# Reading the interface between a minibinder and YbeY

The binder covered a mixed surface on the endoribonuclease YbeY from Desulfurella: a hydrophobic patch on the target's helices, bordered by lysines and loops. The 86-residue minibinder met it mainly with the first of its three helices.

Target: MKAIIDECGLGNKAYFKKFFDFLYKKYNISSKKEINLLFCSIDKIKELNKQYRRKKSPTDVLSFYGYDDNILGDIAICCEVASKKAKKLNMDEKEYILFLIAHGFLHLLGYNHDTMQDYETMVNLQKQLLREWS

Starting binder: SYEFVLLFTDHVLDQTRDLINYEDFDDFPESVQETLKERAERAEELMEILKAMEGIDDEEKLQEILEEAKGKLEYTMAVKREVEAQ

Co-folded model of the target and the binder:
């Protein structure tokens, strides 16, 4: 991966970088492929969602495909929305953030969630990755 | 499993709300606007039912919720594909 930008003050950049190293190894991704991760505010994620997706609501995670061989893409996570979602789903917040990182990573690899089966495939992969990481 | 049905139902709610929050939502056909709003409300009701079921082993009810949520996703994604193809 390339960089983590932490606008939320979550900390633990080294921990998340190690998780990306694990993901890269698991999927045999060249270390030259770049991913940027942004932890951001609700105002920032709304701006990104409006600018790039033509939507006026917040979301917990957005993924942006890279445009060349060296850029796999970017992942933006809204800390406030993610925290509220974790509570709604009765999940530990740290675990849910890793779940969102794995989700965004799989999207950059071309996975989707257009059908129930596609969604089930992604969720099962995300859960397996989290189990292997812990 | 309960966890999957909860996650999937929330996914359906999120995808449907995405369309409702689209900048040009008011330009959608009125019947589509009404259907999307009704489906978001129903998905939220299903989320409340699921929260009330936490810790209750009722596979038949979980399957009923899953099948309903699956049908709602199919409609939502058909609308989303049409909007995004323009």
């Amino acid at each position: 991966m390339k960089a983590i930008i932490d606008e939320c003050g979550l900390g633990n950049k080294a921990y998340f970088k190690k998780f990306f190293d694990f993901l890269y190894k698991k999927y045999n991704i060249s270390s030259k492929k770049e991913i940027n991760l942004l932890f951001c505010s609700i105002d920032k994620i709304k701006e990104l969602n409006k600018q790039y997706r033509r939507k006026k609501s917040p979301t917990d995670v957005l993924s942006f495909y890279g445009y060349d061989d060296n850029i796999l893409g970017d992942i933006a996570i809204c800390c406030e929305v993610a925290s509220k979602k974790a509570k709604k789903l009765n999940m530990d917040e740290k675990e849910y953030i890793l779940f969102l990182i794995a989700h965004g990573f799989l999207h950059l690899l071309g996975y989707n969630h257009d059908t129930m089966q596609d969604y089930e495939t992604m969720v099962n992969l995300q859960k397996q990755l989290l189990r292997e990481w812990s | 499993s309960y966890e999957f049905v909860l996650l999937f139902t929330d996914h359906v709610l999120d995808q449907t709300r995405d369309l409702i929050n689209y900048e040009d939502f008011d330009d959608f056909p009125e019947s589509v606007q009404e259907t999307l709003k009704e489906r978001a409300e129903r998905a939220e009701e299903l989320m409340e039912i699921l929260k009330a079921m936490e810790g209750i082993d009722d596979e038949e009810k979980l399957q009923e919720i899953l099948e309903e949520a699956k049908g709602k996703l199919e409609y939502t994604m058909a609308v989303k594909r049409e909007v995004e193809a323009q």

Nothing was measured: the structures were computed, and so was the effect of every change. All changes were in the binder, and each trial was compared with the current lead, initially the starting design.

## Helix 1 and the helix 3 flank

Trial 1 made Q15E in helix 1, where the glutamine grazed target H113. The change rendered the binder stickier in the prediction, and it became the current lead. The glutamate also only grazed H113, so contacts did not explain the gain.

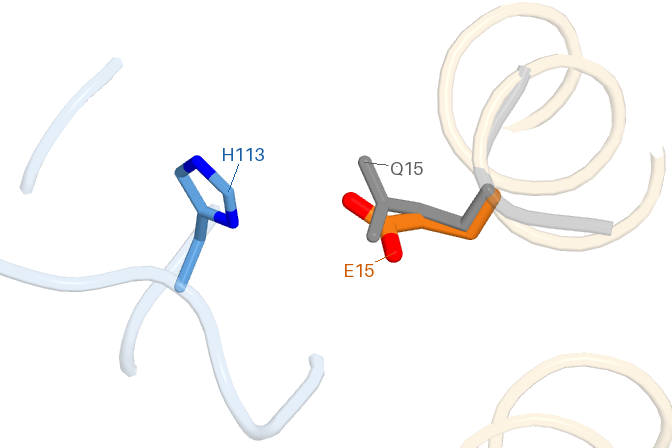
Q15E beside target H113, with the old side chain gray, the new one orange and target residues blue. Only one of the repeated predictions is pictured each time, with dashes for its possible hydrogen bonds; the text goes by what most predictions agree on, which may be fewer bonds.

Trial 2 made L6M, L7M and F8M in helix 1. Both leucines lay against target L89, L7 also made a backbone hydrogen bond to target Y119, and F8 covered target M116 and Y119. With these in the sequence, predicted affinity was far lower. No reliable placement emerged; three flexible methionines may have defined the hydrophobic face poorly.

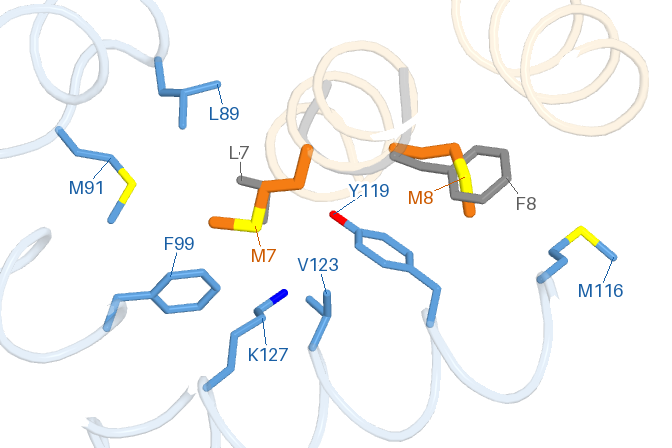
L7M and F8M near target L89, M116 and Y119.

Trial 3 made L66Y and K70Y, helix 3 positions that both touched target M116. According to the prediction, the binder became much worse at holding the target. Its position was uncertain, and two rings may have crowded that methionine.

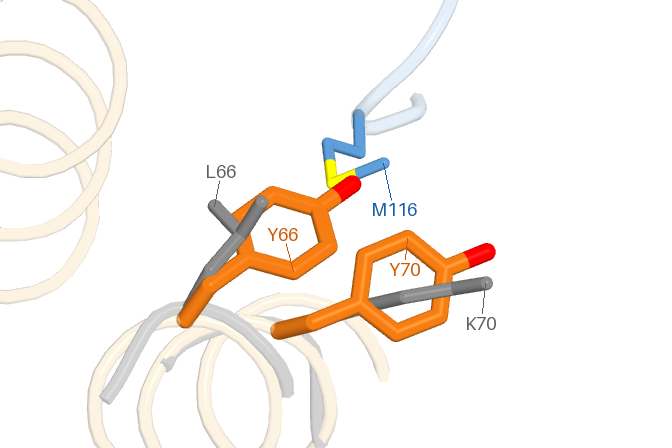
K70Y and L66Y laid onto the earlier design's pose, beside target M116.

Trial 4 combined R17F, at a helix 1 arginine near the like-charged target K88, with K70R beside target M116. According to the model, binding decreased sharply. Removing a possible repulsion did not rescue the pair, and without a dependable complex the cause stayed unclear.

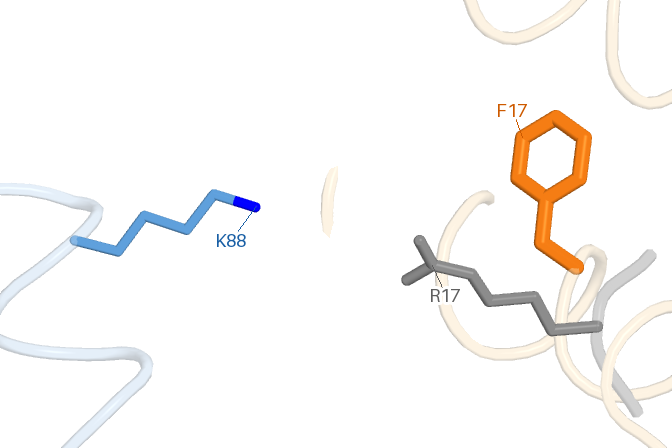
R17F beside target K88.

## Around the hydrophobic patch

Trial 5 made L6F alone, replacing a leucine that touched target L89. The modelled binder was far less sticky. The ring reached target K88 and L89, but the binder shifted, and its D10 lost a salt bridge to K88 and contact with L89. The extra bulk probably pushed the helix out of place.

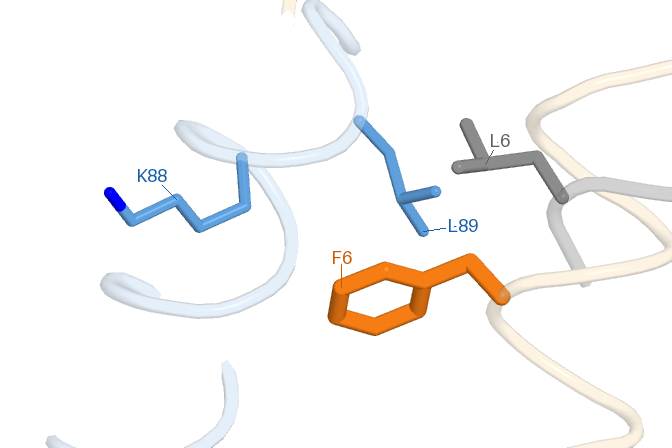
L6F with target K88 and L89.

Trial 6 made L7W, D14Q and the loop change E54L. L7 had contacted target L89 and Y119, D14 salt-bridged target K85, and E54 hydrogen-bonded to target N90. Computed affinity fell steeply, with no trustworthy binding position. Crowding by tryptophan, a lost charge and a lost hydrogen-bonding group were all plausible causes.

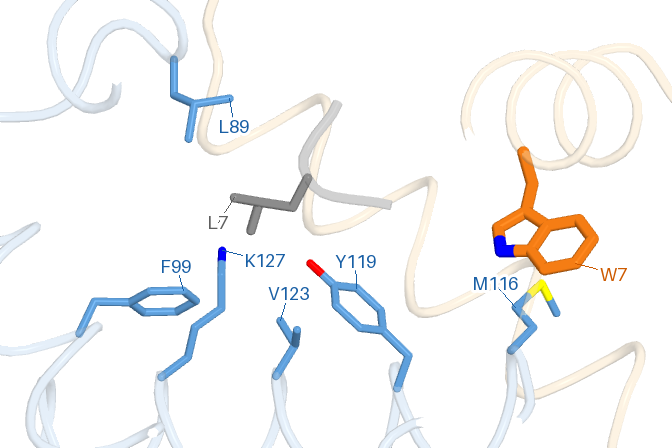
L7W laid onto the earlier design's pose, near target L89, F99 and Y119.

Trial 7 made V83I, at a helix 3 site without steady target contact. The predicted hold became much weaker. Isoleucine made no steady contact either, and binder L66 lost touch with target M116, which hardly explained so large a drop.

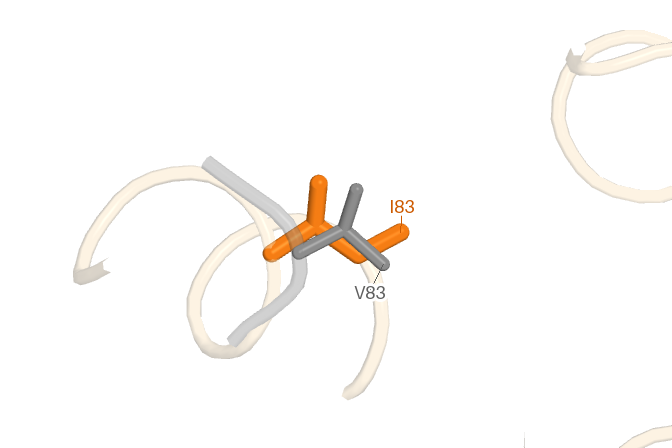
V83I, with no target residue close enough to draw.

Trial 8 made F4W, E23G and L66M. In helix 1, F4 rested on target Y119 and E120; loop residue E23 lay against target R54 with a backbone-to-backbone hydrogen bond; L66 touched target M116. Modelled binding decreased greatly, and the docking was unreliable. The larger ring may have fitted badly, or glycine may have loosened the loop.

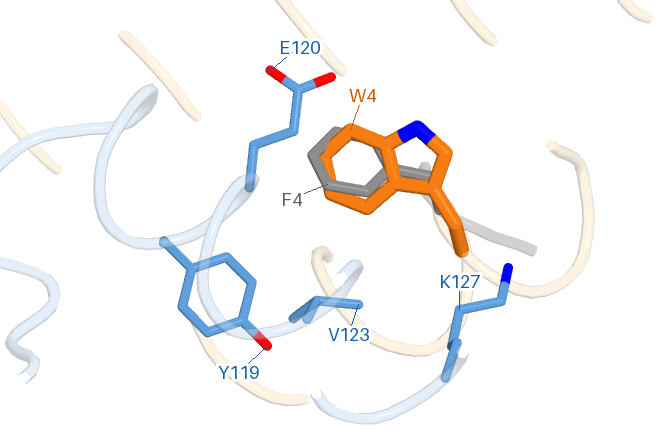
F4W near target Y119, E120, V123 and K127.

Trial 9 made H11F, where the helix 1 histidine sat against target H113 and Y119. This left the binder far less sticky in the prediction. The swap kept a ring and removed its polar nitrogens, but no credible complex emerged to show whether that mattered.

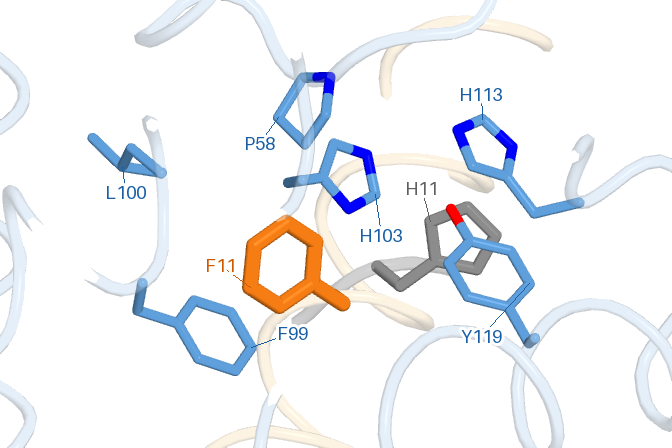
H11F near target F99, H103, H113 and Y119.

## The polar rim

Trial 10 made E15P, at the glutamate grazing target H113, and E54Q, at the one hydrogen-bonded to target N90. With both in place, expected affinity was far lower and the placement doubtful. Proline could have disrupted helix 1, although it was not tested alone.

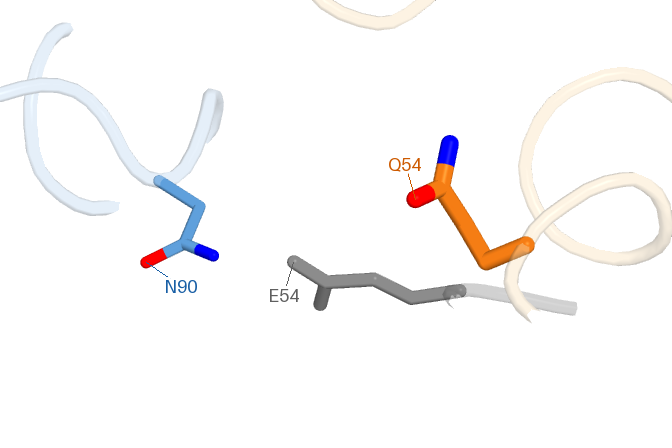
E54Q laid onto the earlier design's pose, beside target N90.

Trial 11 made E3K, F8L and M77K. In helix 1, E3 salt-bridged target K127 and F8 covered target M116 and Y119; in helix 3, M77 touched target D114. The binder was predicted to hold the target less well. L8 kept both partners and added a backbone hydrogen bond to Y119, while K77 hydrogen-bonded to target H113. K3 merely brushed target M91, and binder Y22 lost its hydrogen bond to target R54. Those losses may have outweighed the gains.

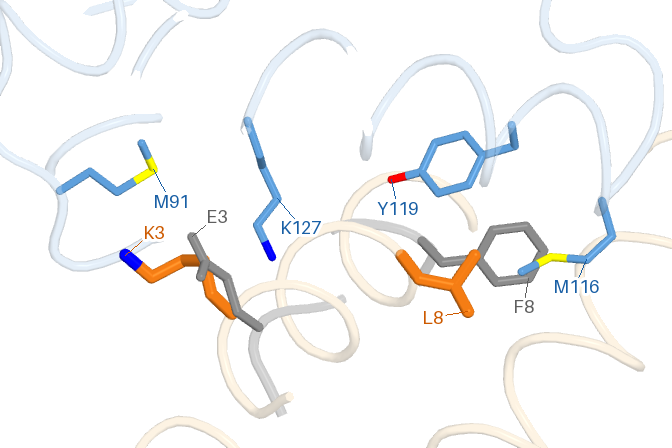
F8L and E3K near target M91, M116, Y119 and K127.

Trial 12 made D10S, Y22H and E44L. D10 had salt-bridged target K85 and K88, loop residue Y22 lay against and hydrogen-bonded to target R54, and E44 in helix 2 skimmed K88. In the model, binding decreased heavily. S10 kept only a hydrogen bond to K85, H22 just grazed target R54 and K55, and L44 had no steady partner. Weakening two polar anchors together was the likely cost.

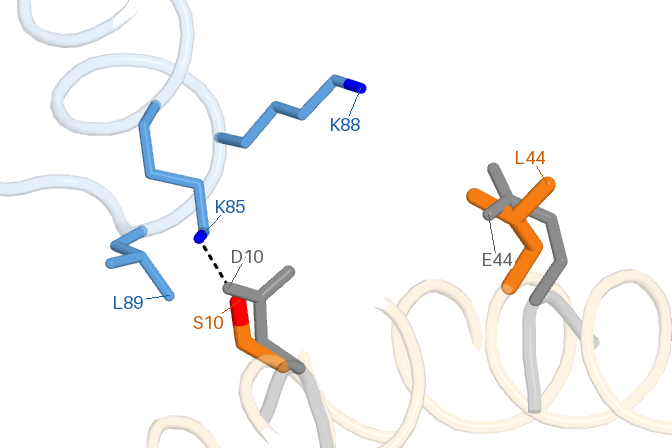
D10S and E44L near target K85, K88 and L89.

Trial 13 made F8I, D10E and D18N, all in helix 1. F8 had covered target M116 and Y119, D10 paired with target K85 and K88, and D18 salt-bridged target K55. The computed result was a much less sticky binder with no settled position. Isoleucine's branching or glutamate's extra length may have spoiled the fit.

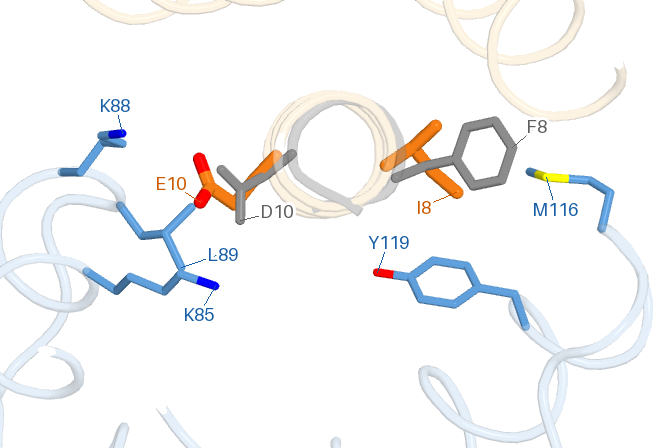
D10E and F8I near target K85, K88, L89, M116 and Y119.

Trial 14 made E3D, at the salt bridge to target K127, and K37I, at a helix 2 site with no steady contact. Predicted affinity ended up far lower, and the complex was uncertain. Aspartate may have been too short to reach K127, though K37I could also have contributed.

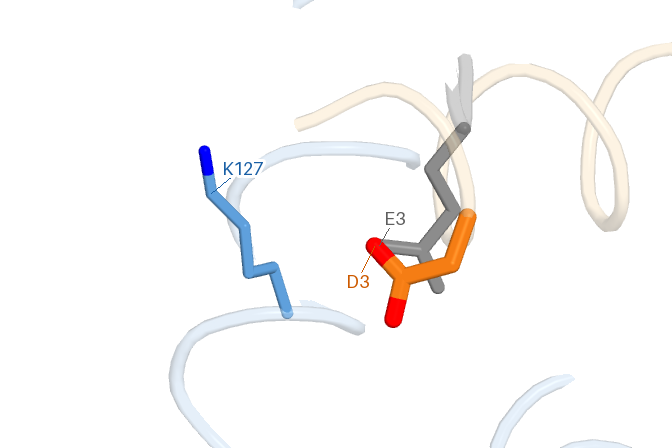
E3D beside target K127.

## Helices 1 and 2 and the loop between them

Trial 15 made V5A, H11F and M47F. V5 in helix 1 had no steady contact, H11 sat against target H113 and Y119, and M47 in helix 2 skimmed target K88 and L89. According to the prediction, the binder held the target better, and it became the current lead. A5 stayed clear of the target, F11 kept the histidine's partners, and F47 settled against K88 and L89. Binder F4 gained contact with target M116, while L6 left L89. Since H11F alone had fared badly, its companions evidently mattered, perhaps through F47's fuller contact.

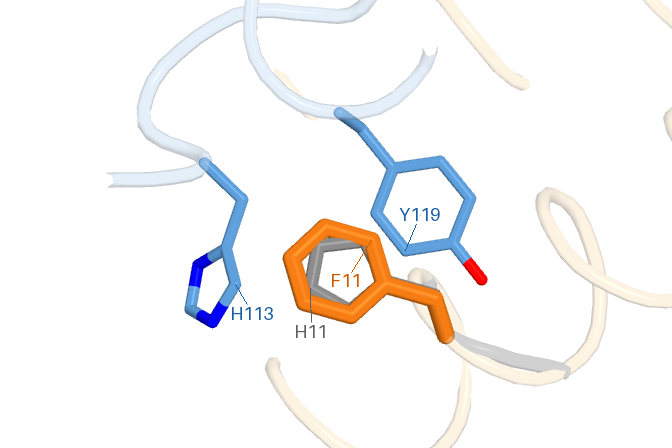
H11F with target H113 and Y119.

Trial 16 made D18G, at the salt bridge to target K55, and D27N, at a loop site without steady contact. Modelled binding increased, giving a new current lead. G18 only brushed K55, N27 had no steady partner, and binder N21 lost its hydrogen bond to target S57. The contacts did not explain the gain, but that salt bridge appeared dispensable here.

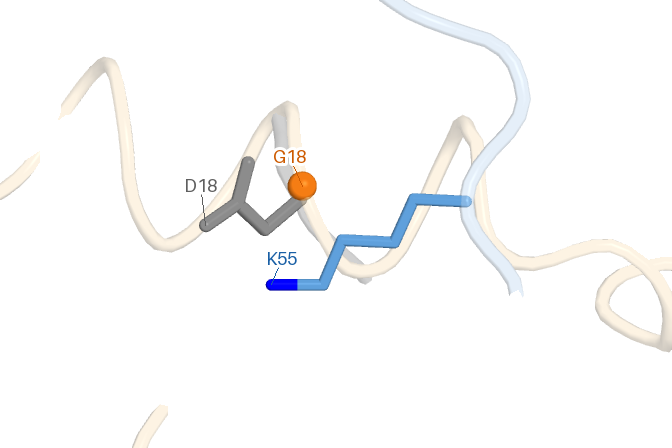
D18G beside target K55.

Trial 17 made V32T and E48A, helix 2 sites with no steady target contact. Predicted stickiness was about the same, so the current lead stayed. Neither new residue engaged the target, which probably accounted for the small effect, although binder K51 gained a hydrogen bond to target N90.

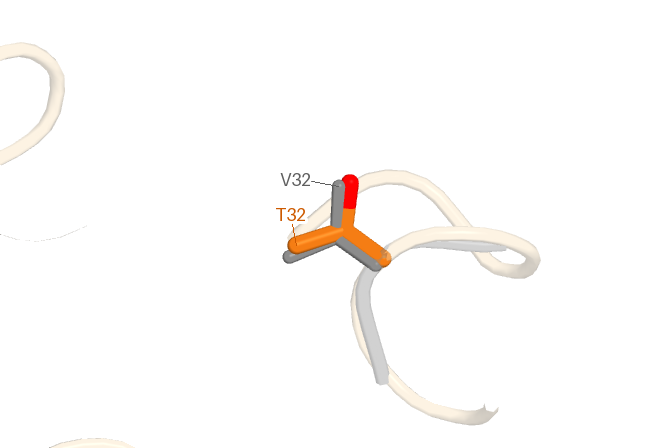
V32T, with no target residue close enough to draw.

## What this surface of YbeY wants

The best design came from trial 16 and carried V5A, H11F, Q15E, D18G, D27N and M47F. It was predicted to bind far better than the start, with a confidently modelled interface.

Final binder: SYEFALLFTDFVLDETRGLINYEDFDNFPESVQETLKERAERAEELFEILKAMEGIDDEEKLQEILEEAKGKLEYTMAVKREVEAQ

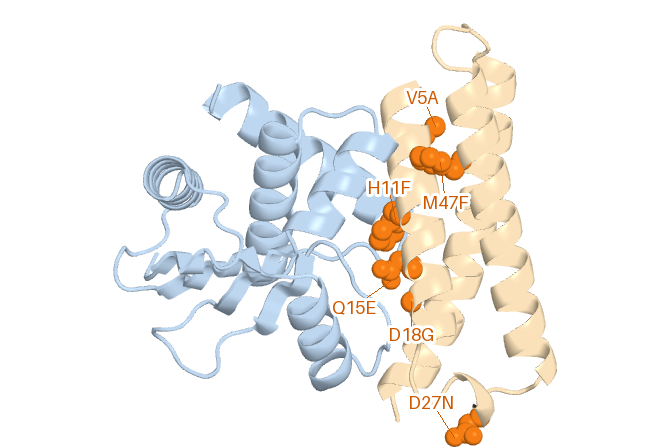
The final complex, with the target pale blue, the binder pale orange and side chains that differ from the start as orange spheres.

The predictions favored a hydrophobic helix 1 face, with binder F4, L7 and F8 covering target L89, F99, M116 and Y119. Binder F11 suited target H113 and Y119 when accompanied by A5 and by F47, which lay against target K88 and L89.

Around that core, they favored keeping acids opposite the target's lysines: binder E3 for K127, D10 for K85 and K88, and D14 for K85. Binder N21, Y22 and E23 held the target's R54 to S57 stretch, largely through hydrogen bonds, while binder E54 met target N90. Glutamate was preferred to glutamine at binder position 15, and position 18 needed no acid.

The predictions argued most directly against L6F, V83I and H11F on its own. More tentatively, because the changes came in groups, they disfavored tryptophan at binder positions 4 or 7, tyrosines crowding target M116, proline within helix 1, and altering the length or charge of the acids at 3 and 10.